# Varying a minibinder against an EF-hand protein

The target is an EF-hand domain-containing protein from Protostomia.

Target sequence: MGQIYEKVHIGDNDIDDLEMQVVRYKPEGLDTLCKNTKFTRKELQIMYRGFKQECPTGIVNEETFKEIYAQFFPQGDASAYAHYVFNTFDHDHNGSISFEEFVMGLSVLSRGTFQERLQWAFSLYDVNGDGVITKDEMLDIVSAIYEMMGRYTEPSIDDTTAREHVERVFQKMDVNQDGVISVEEFMDTCRKDENITKGMSIFDTVL

Starting binder: QTYEEREEELLKELPPWRRVLYVAVKDFLMIYGLETEDEIADLTEKQVKKAIRLFFIANAQFVFPVHQ

Co-folded model of the target and the binder:
């Protein structure tokens, strides 16, 4: 070991080298993401370093998404739900999402307006991307959420319970009764009744 | 010690995916009951993991209608 030009690098443990590594992030890419997300440049740089550490190739595949969700839902099976969420991030449908796609999706989920989050929810339900939601698509998503939660200690979770829930929601949203929910029907129904998508307080069970 | 220095110390303790997700969800944490940056900076690695789990649950509940 120990080549002559390797010794040149050994003698420089200065913090400046670490600062130069941070500056090597693509400035134009970060400027664009600052404009297109609700994250600051500092936040994006922190996220990029963590992202590159986990994904040196710069690509997140569906299996990586499933592994992320599994860390937080060890009592259930988040594989199906993670698949559907991954598809909402994978705009090109090539089975890979870039850092840019990843943070754009996180920006919607964490800091999106009500309108932006509704649009995301529609894209989640519209599994085949044809611009409408079918009962079967809605049932698939609802079932995946039940599987992820892993709270089968209240054993009301079965196909009958999920179908009854989907039927009630679908009856309310399918205003023209054509058997599917359009993006317009979904958005109009949710705007008129914000309680449809309003989550329950979860801090009572955590803090 | 400043809030930023304490947050930087917390970030060093987090595995890389939790650092990414912590940054994404910190505004969520302030909305749902952590009233100051000092309370967020005092979080342990395990508390950050739980908070991220709650963030994912909240997103799923937004998708999954809460109507009865």
């Amino acid at each position: 070991m120990g080549q002559i030009y390797e010794k040149v690098h050994i003698g420089d443990n200065d913090i400046d080298d670490l600062e130069m590594q941070v500056v090597r992030y693509k400035p134009e890419g970060l400027d664009t993401l600052c404009k297109n997300t609700k994250f600051t440049r500092k936040e994006l740089q922190i996220m990029y370093r963590g992202f590159k550490q986990e994904c040196p190739t710069g690509i997140v595949n569906e299996e990586t998404f499933k592994e992320i969700y599994a860390q937080f839902f060890p009592q259930g099976d988040a594989s199906a739900y993670a698949h559907y969420v991954f598809n909402t991030f994978d705009h090109d449908h090539n089975g890979s999402i870039s850092f840019e796609e990843f943070v754009m999706g996180l920006s919607v989920l964490s800091r999106g307006t009500f309108q932006e989050r509704l649009q995301w929810a529609f894209s989640l339900y519209d599994v085949n991307g044809d611009g409408v939601i079918t009962k079967d698509e809605m049932l698939d998503i609802v079932s995946a959420i039940y599987e992820m939660m892993g709270r089968y200690t209240e054993p009301s979770i079965d196909d009958t319970t999920a179908r009854e829930h989907v039927e009630r929601v679908f009856q309310k949203m399918d205003v023209n009764q054509d058997g599917v929910i359009s993006v317009e029907e979904f958005m109009d129904t949710c705007r008129k009744d914000e309680n449809i998508t309003k989550g329950m307080s979860i801090f009572d069970t955590v803090l | 010690q400043t809030y930023e220095e304490r947050e930087e110390e917390l970030l060093k303790e987090l595995p890389p995916w939790r650092r990414v997700l912590y940054v994404a969800v910190k505004d969520f944490l302030m909305i749902y009951g952590l009233e100051t940056e000092d309370e967020i900076a005092d979080l342990t690695e395990k508390q950050v993991k739980k908070a991220i789990r709650l963030f994912f649950i909240a997103n799923a509940q937004f998708v999954f209608p809460v109507h009865q």

Every structure and binding outcome here is predicted, not measured.

## Trp17 to Lys and Tyr32 to Ser

Do these binder replacements improve on the starting design? No, predicted binding declines, so both are dropped.

Trp17, on the binder's second helix, covers a patch that includes target Phe51, Ile68 and Phe102. Lysine forms a salt bridge with target Glu54 but loses both phenylalanines, probably a poor trade on a largely nonpolar surface. Binder position 32 makes little contact either way.

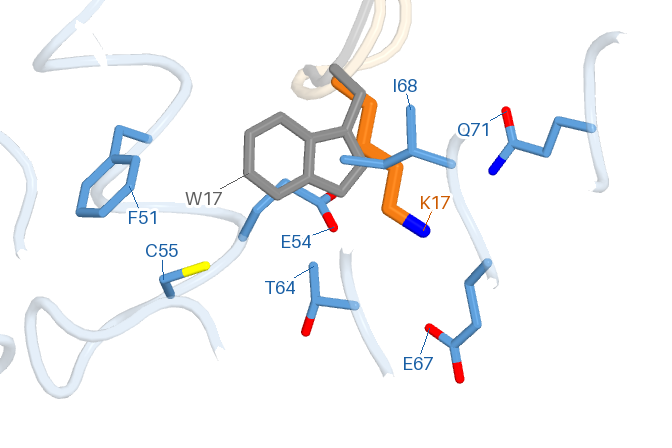
Trp17 to Lys, with the old side chain gray, the new one orange and target residues, including Phe51, Glu54 and Ile68, blue. Throughout, dashed lines are the polar contacts of just the one model drawn; a bond that most other predictions lack is treated as absent in the text.

## Leu21 to Ser, Ala24 to Thr and Lys50 to Thr

Is this variant tighter or looser than the start? It is predicted to be far looser, and is discarded.

Binder Leu21 and Ala24 originally meet target Leu106, while Lys50 has no lasting partner. Hydroxyl groups may suit that greasy spot poorly, but the variant cannot be placed reliably enough to tell.

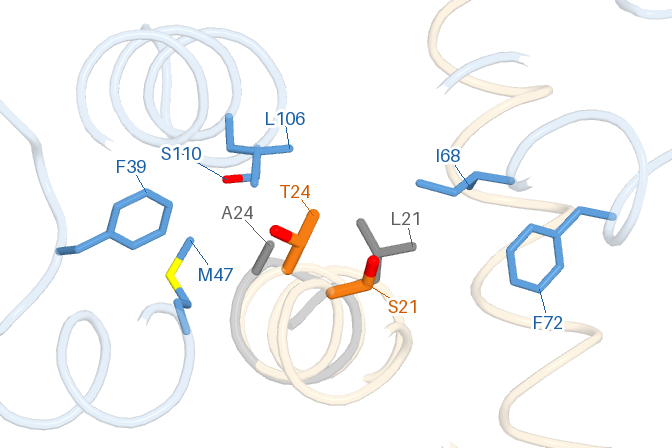
Ala24 to Thr and Leu21 to Ser, with target Phe39, Phe72 and Leu106.

## Trp17 to Met, Arg19 to Ala and Gln61 to Glu

Do these replacements damage the interface? No, they are predicted to benefit binding, and all three carry forward.

Unlike lysine, Met17 keeps target Phe102, and it adds a backbone hydrogen bond to target Glu54. Ala19 loses a hydrogen bond to target Gln53, and Glu61 leaves target Gly199. Flexible, nonpolar methionine may fit well, though its effect is not isolated.

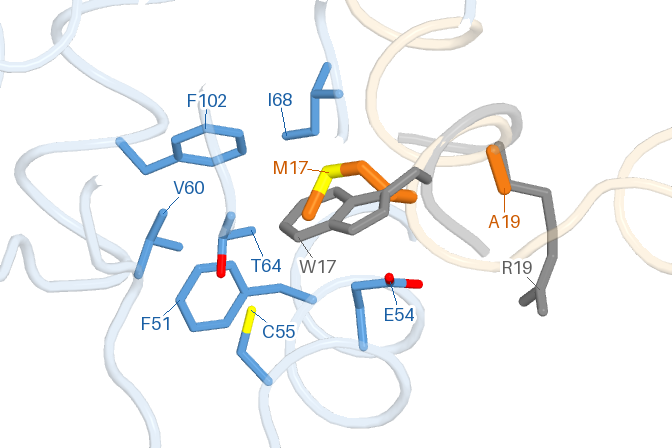
Trp17 to Met and Arg19 to Ala, with target Glu54, Ile68 and Phe102.

## Phe28 to Ile and Lys49 to Ile

Does this pair enhance affinity over the best design so far? No, modelled affinity is comparable, and neither is kept.

Binder position 28 trades target Val206 for Phe203, another nonpolar partner, while position 49 rests against target Phe72 either way.

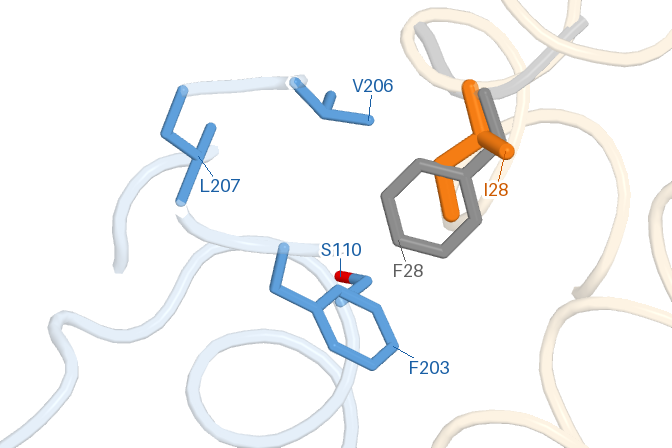
Phe28 to Ile, with target Phe203 and Val206.

## Ala24 to Tyr and Lys26 to Asp

Does this version bind better? No, predicted binding falls sharply, and both replacements are dropped.

Binder Ala24 sits against target Phe39 and Leu106, where tyrosine may not fit. Lys26 forms a salt bridge with target Glu43, which aspartate would probably repel. No dependable bound structure emerges to check either idea.

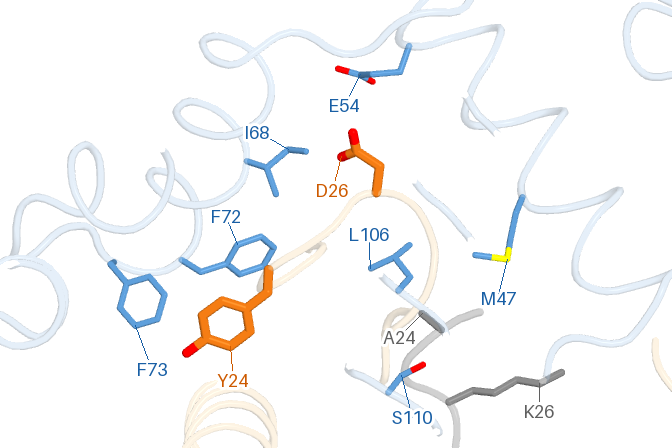
Ala24 to Tyr and Lys26 to Asp, overlaid on the earlier design's pose, with target Met47, Leu106 and Ser110.

## Glu35 to Met and Val66 to Ile

Is binding tighter or looser with these loop replacements? Tighter, by prediction, and both are kept.

Binder Glu35 has no lasting partner, whereas methionine reaches target Leu207, plausibly extending the nonpolar interface. Position 66 only grazes target Tyr146 and His165, before and after.

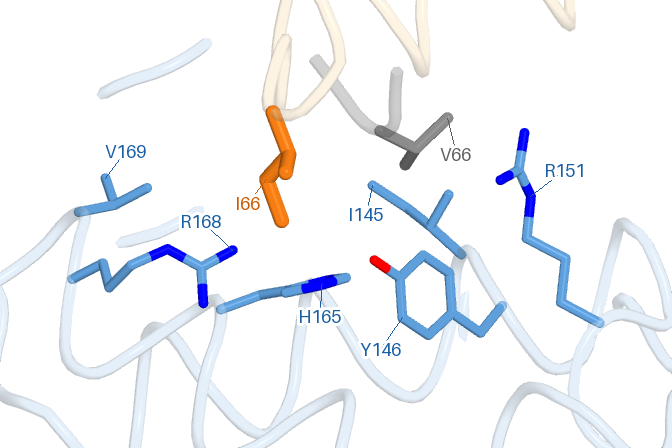
Val66 to Ile, with target Tyr146 and His165.

## Val20 to Ile and Val63 to Ile

Do two slightly larger side chains harm the interface? Yes, binding is expected to suffer, so the valines stay.

Ile20 adds contact with target Phe51. Ile63 shifts to target Ala121 and Phe186, giving up the patch around target Trp120 and a backbone hydrogen bond to Tyr125. That shift may be the cost.

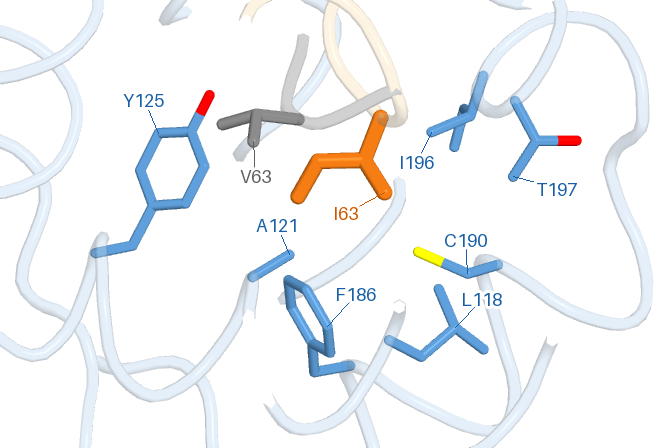
Val63 to Ile, with target Ala121, Tyr125 and Phe186.

## Val20 to Thr, Arg53 to Ile and Asn59 to Trp

Does this trio enhance affinity? No, computed affinity is greatly diminished, and none is kept.

Thr20 hydrogen-bonds to the target backbone at Met47 and Phe51, but brings polarity into a nonpolar site. Ile53 loses a hydrogen bond to the backbone of target Phe72. Bulky Trp59 presses against target Arg117, Trp120 and Met200, while binder Met17 and Arg18 lose hydrogen bonds. Any of these could contribute.

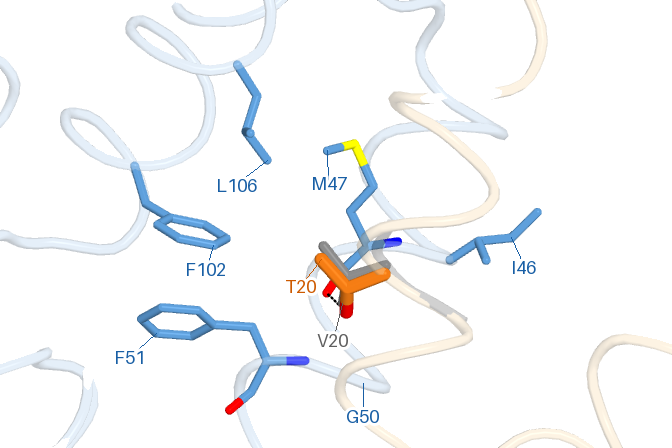
Val20 to Thr, with target Met47, Gly50 and Phe51.

## Phe55 to Tyr and Ile66 to Leu

Does binding improve over the best design so far? No, it is predicted to be on a par, so neither is adopted.

Tyr55 keeps target Leu109 and Ser110 and hydrogen-bonds to the latter's backbone. Leu66 settles against target Ile145, Tyr146 and Met149. These added contacts bring no evident benefit.

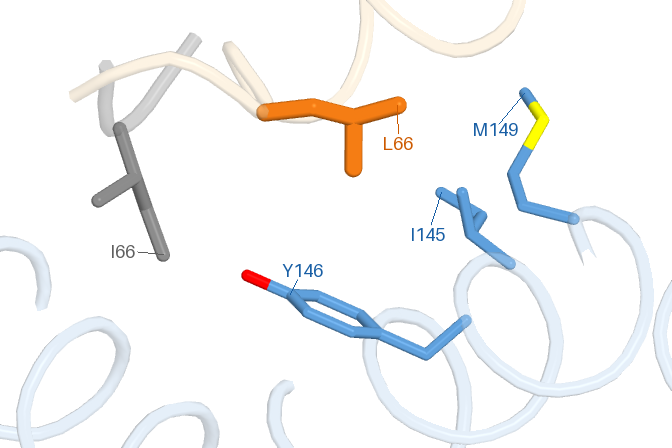
Ile66 to Leu, with the old binder overlaid on the new pose beside target Ile145, Tyr146 and Met149.

## Asp27 to Ala and Ile31 to Lys

Is this a tighter or a looser binder? It is modelled as tighter, and both replacements carry forward.

Ala27 loses the salt bridge to target Arg111 but still touches it, and Lys31 now lies against the same arginine. Charge does not explain the gain. The helix may seat better, since binder Val20 picks up target Phe51 and Phe102.

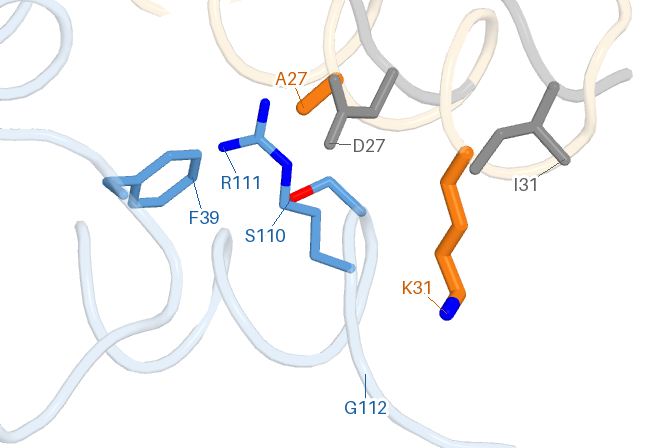
Asp27 to Ala and Ile31 to Lys, with target Phe39 and Arg111.

## Val20 to Ile and Phe62 to Leu

Does this pair damage the interface? No, predicted binding holds, though neither is kept.

Ile20 retains valine's partners. Leu62 keeps target Arg117 but loses Phe114, Leu118 and Ile196. Tolerance of Ile20 here hints that Ile63 caused the earlier decline, although the backgrounds differ.

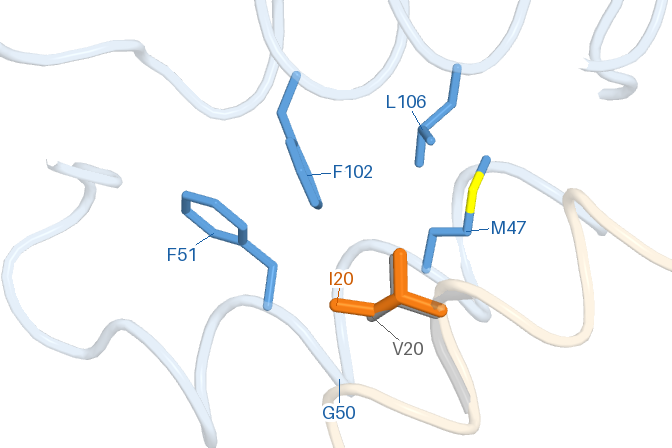
Val20 to Ile, with target Met47, Phe51 and Phe102.

## Arg53 to Leu and Phe56 to Ala

Is affinity enhanced in this variant? No, it is predicted to be comparable, and the design stays unchanged.

Leu53 touches target Phe72 and Phe73 as arginine does. Ala56 loses target Tyr69 and Phe72, while binder Val63 regains its backbone hydrogen bond to target Tyr125, perhaps compensating.

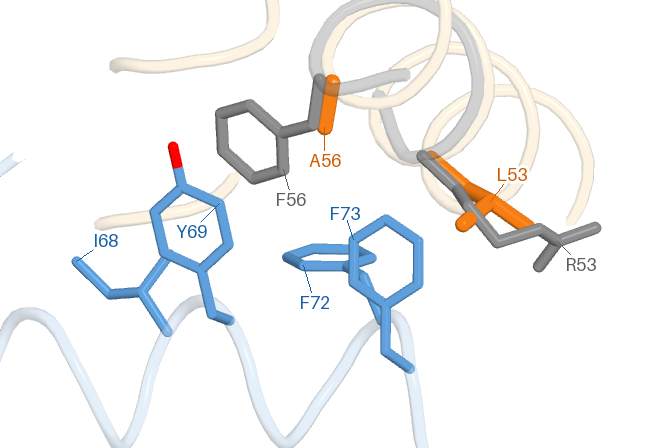
Arg53 to Leu and Phe56 to Ala, with target Tyr69, Phe72 and Phe73.

## Phe28 to Asp and Ala60 to Gly

Do these replacements improve binding? No, computed binding declines steeply, and both are discarded.

Binder Phe28 lies against target Met200 and Phe203, a nonpolar surface likely to disfavor aspartate, which makes only glancing contacts. Gly60 largely loses target Tyr81 and Ile145 and may destabilize the binder's fourth helix. Binder Lys31 also ends up near the like charge of target Arg117.

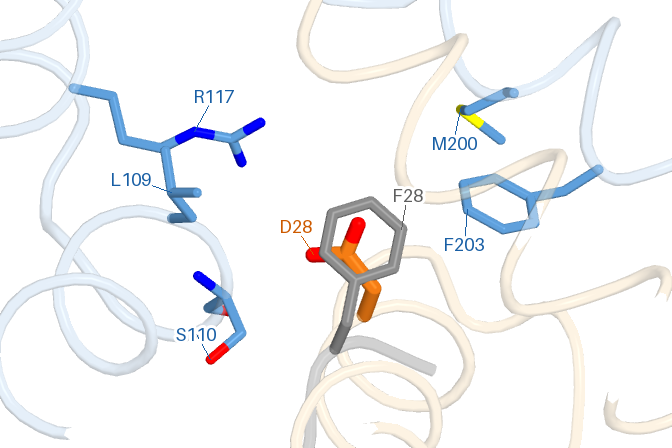
Phe28 to Asp, with target Arg117, Met200 and Phe203.

## Leu34 to Val and Glu61 to Arg

Is this version tighter or looser? Neither: predicted affinity matches the best design so far, which stays.

Val34 preserves the contact with target Phe203. Arg61 reaches target Ile202, where glutamate has no regular partner, suggesting that charge matters little here.

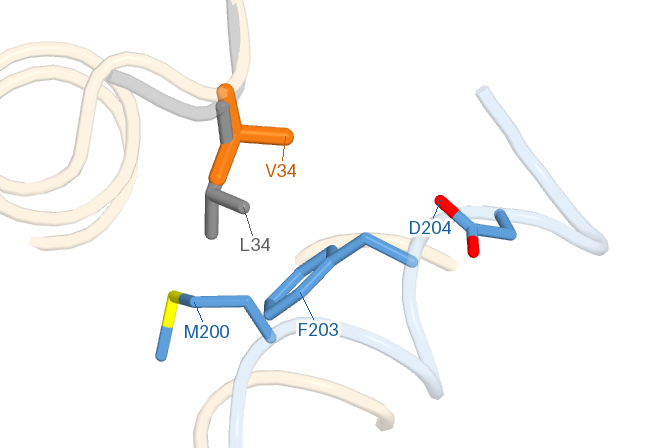
Leu34 to Val, with target Met200, Phe203 and Asp204.

## Ala27 to Ile, Lys50 to Ile and Phe55 to Lys

Does this combination hurt the interface? Yes, binding is expected to suffer badly, so it is dropped.

Beforehand, binder Ala27 touches target Arg111, Lys50 hydrogen-bonds to the backbone of target Val206, and Phe55 covers target Leu109 and Ser110. Burying a charge at position 55 is a plausible culprit, but the variant's placement is too uncertain to say.

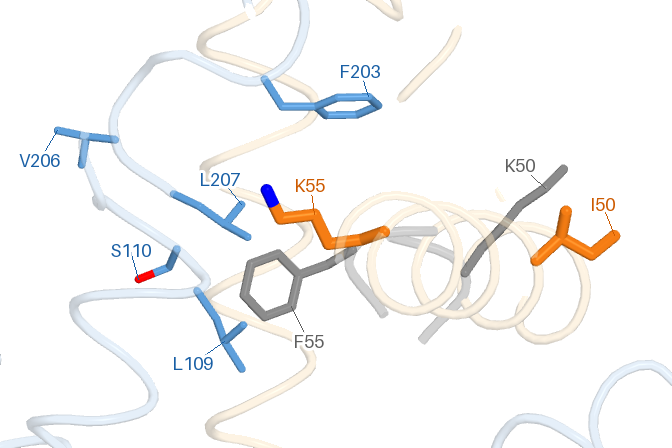
Phe55 to Lys and Lys50 to Ile, with target Leu109, Ser110 and Val206.

## Arg53 to Glu and Phe64 to Ile

Does this variant show enhanced affinity? No, modelled affinity is comparable, and neither replacement is kept.

Glu53 holds target Phe73 but loses Phe72. Ile64 keeps phenylalanine's partners, including target Met138, Val142 and Val169, so this pocket seems not to require a ring.

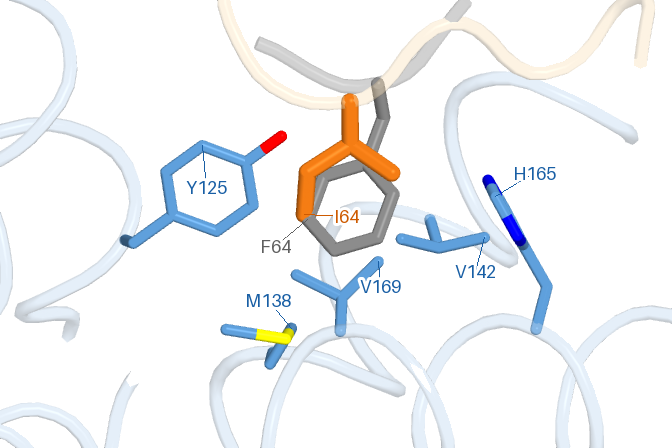
Phe64 to Ile, with target Tyr125, Met138, Val142, His165 and Val169.

## The resulting design

The best design overall combines Trp17 to Met, Arg19 to Ala, Asp27 to Ala, Ile31 to Lys, Glu35 to Met, Gln61 to Glu and Val66 to Ile. It is predicted to bind far better than the start.

Its sequence: QTYEEREEELLKELPPMRAVLYVAVKAFLMKYGLMTEDEIADLTEKQVKKAIRLFFIANAEFVFPIHQ

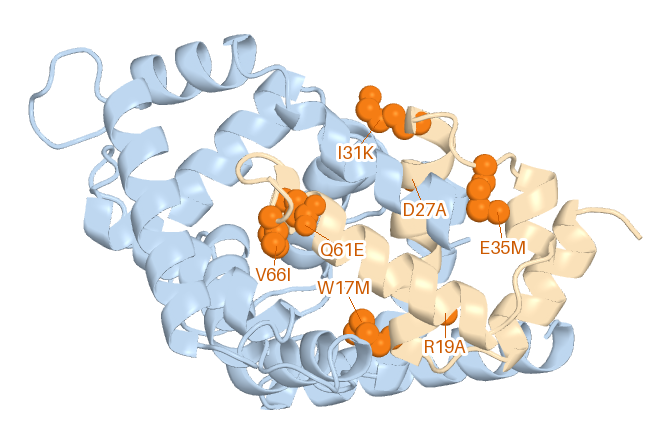
The whole complex, with the target pale blue, the binder pale orange and side chains that differ from the start as orange spheres.

## What this target wants

The predictions favor a broad nonpolar face built from two binder helices and their adjoining loops. Because replacements come in groups, each position's preference is an inference.

On the second helix, they favor methionine at 17 against target Ile68 and Phe102, valine at 20, and leucine at 21 and a small alanine at 24 against target Leu106. Alanine at 27 with lysine at 31 suits target Arg111, while nonpolar residues at 28 and loop position 35 meet target Phe203 and Leu207.

On the fourth helix and beyond, they favor an aromatic ring at 55 against target Leu109, alanine at 60, valine at 63 and a sizeable nonpolar residue at 64. Positions 53, 56, 61 and 62 appear more forgiving.

The predictions argue against charge at 17, 28 or 55, polar residues at 20, 21 or 24, an acid at 26, added bulk at 24, 59 or 63, and glycine at 60. An extra salt bridge or hydrogen bond is no guarantee of tighter predicted binding.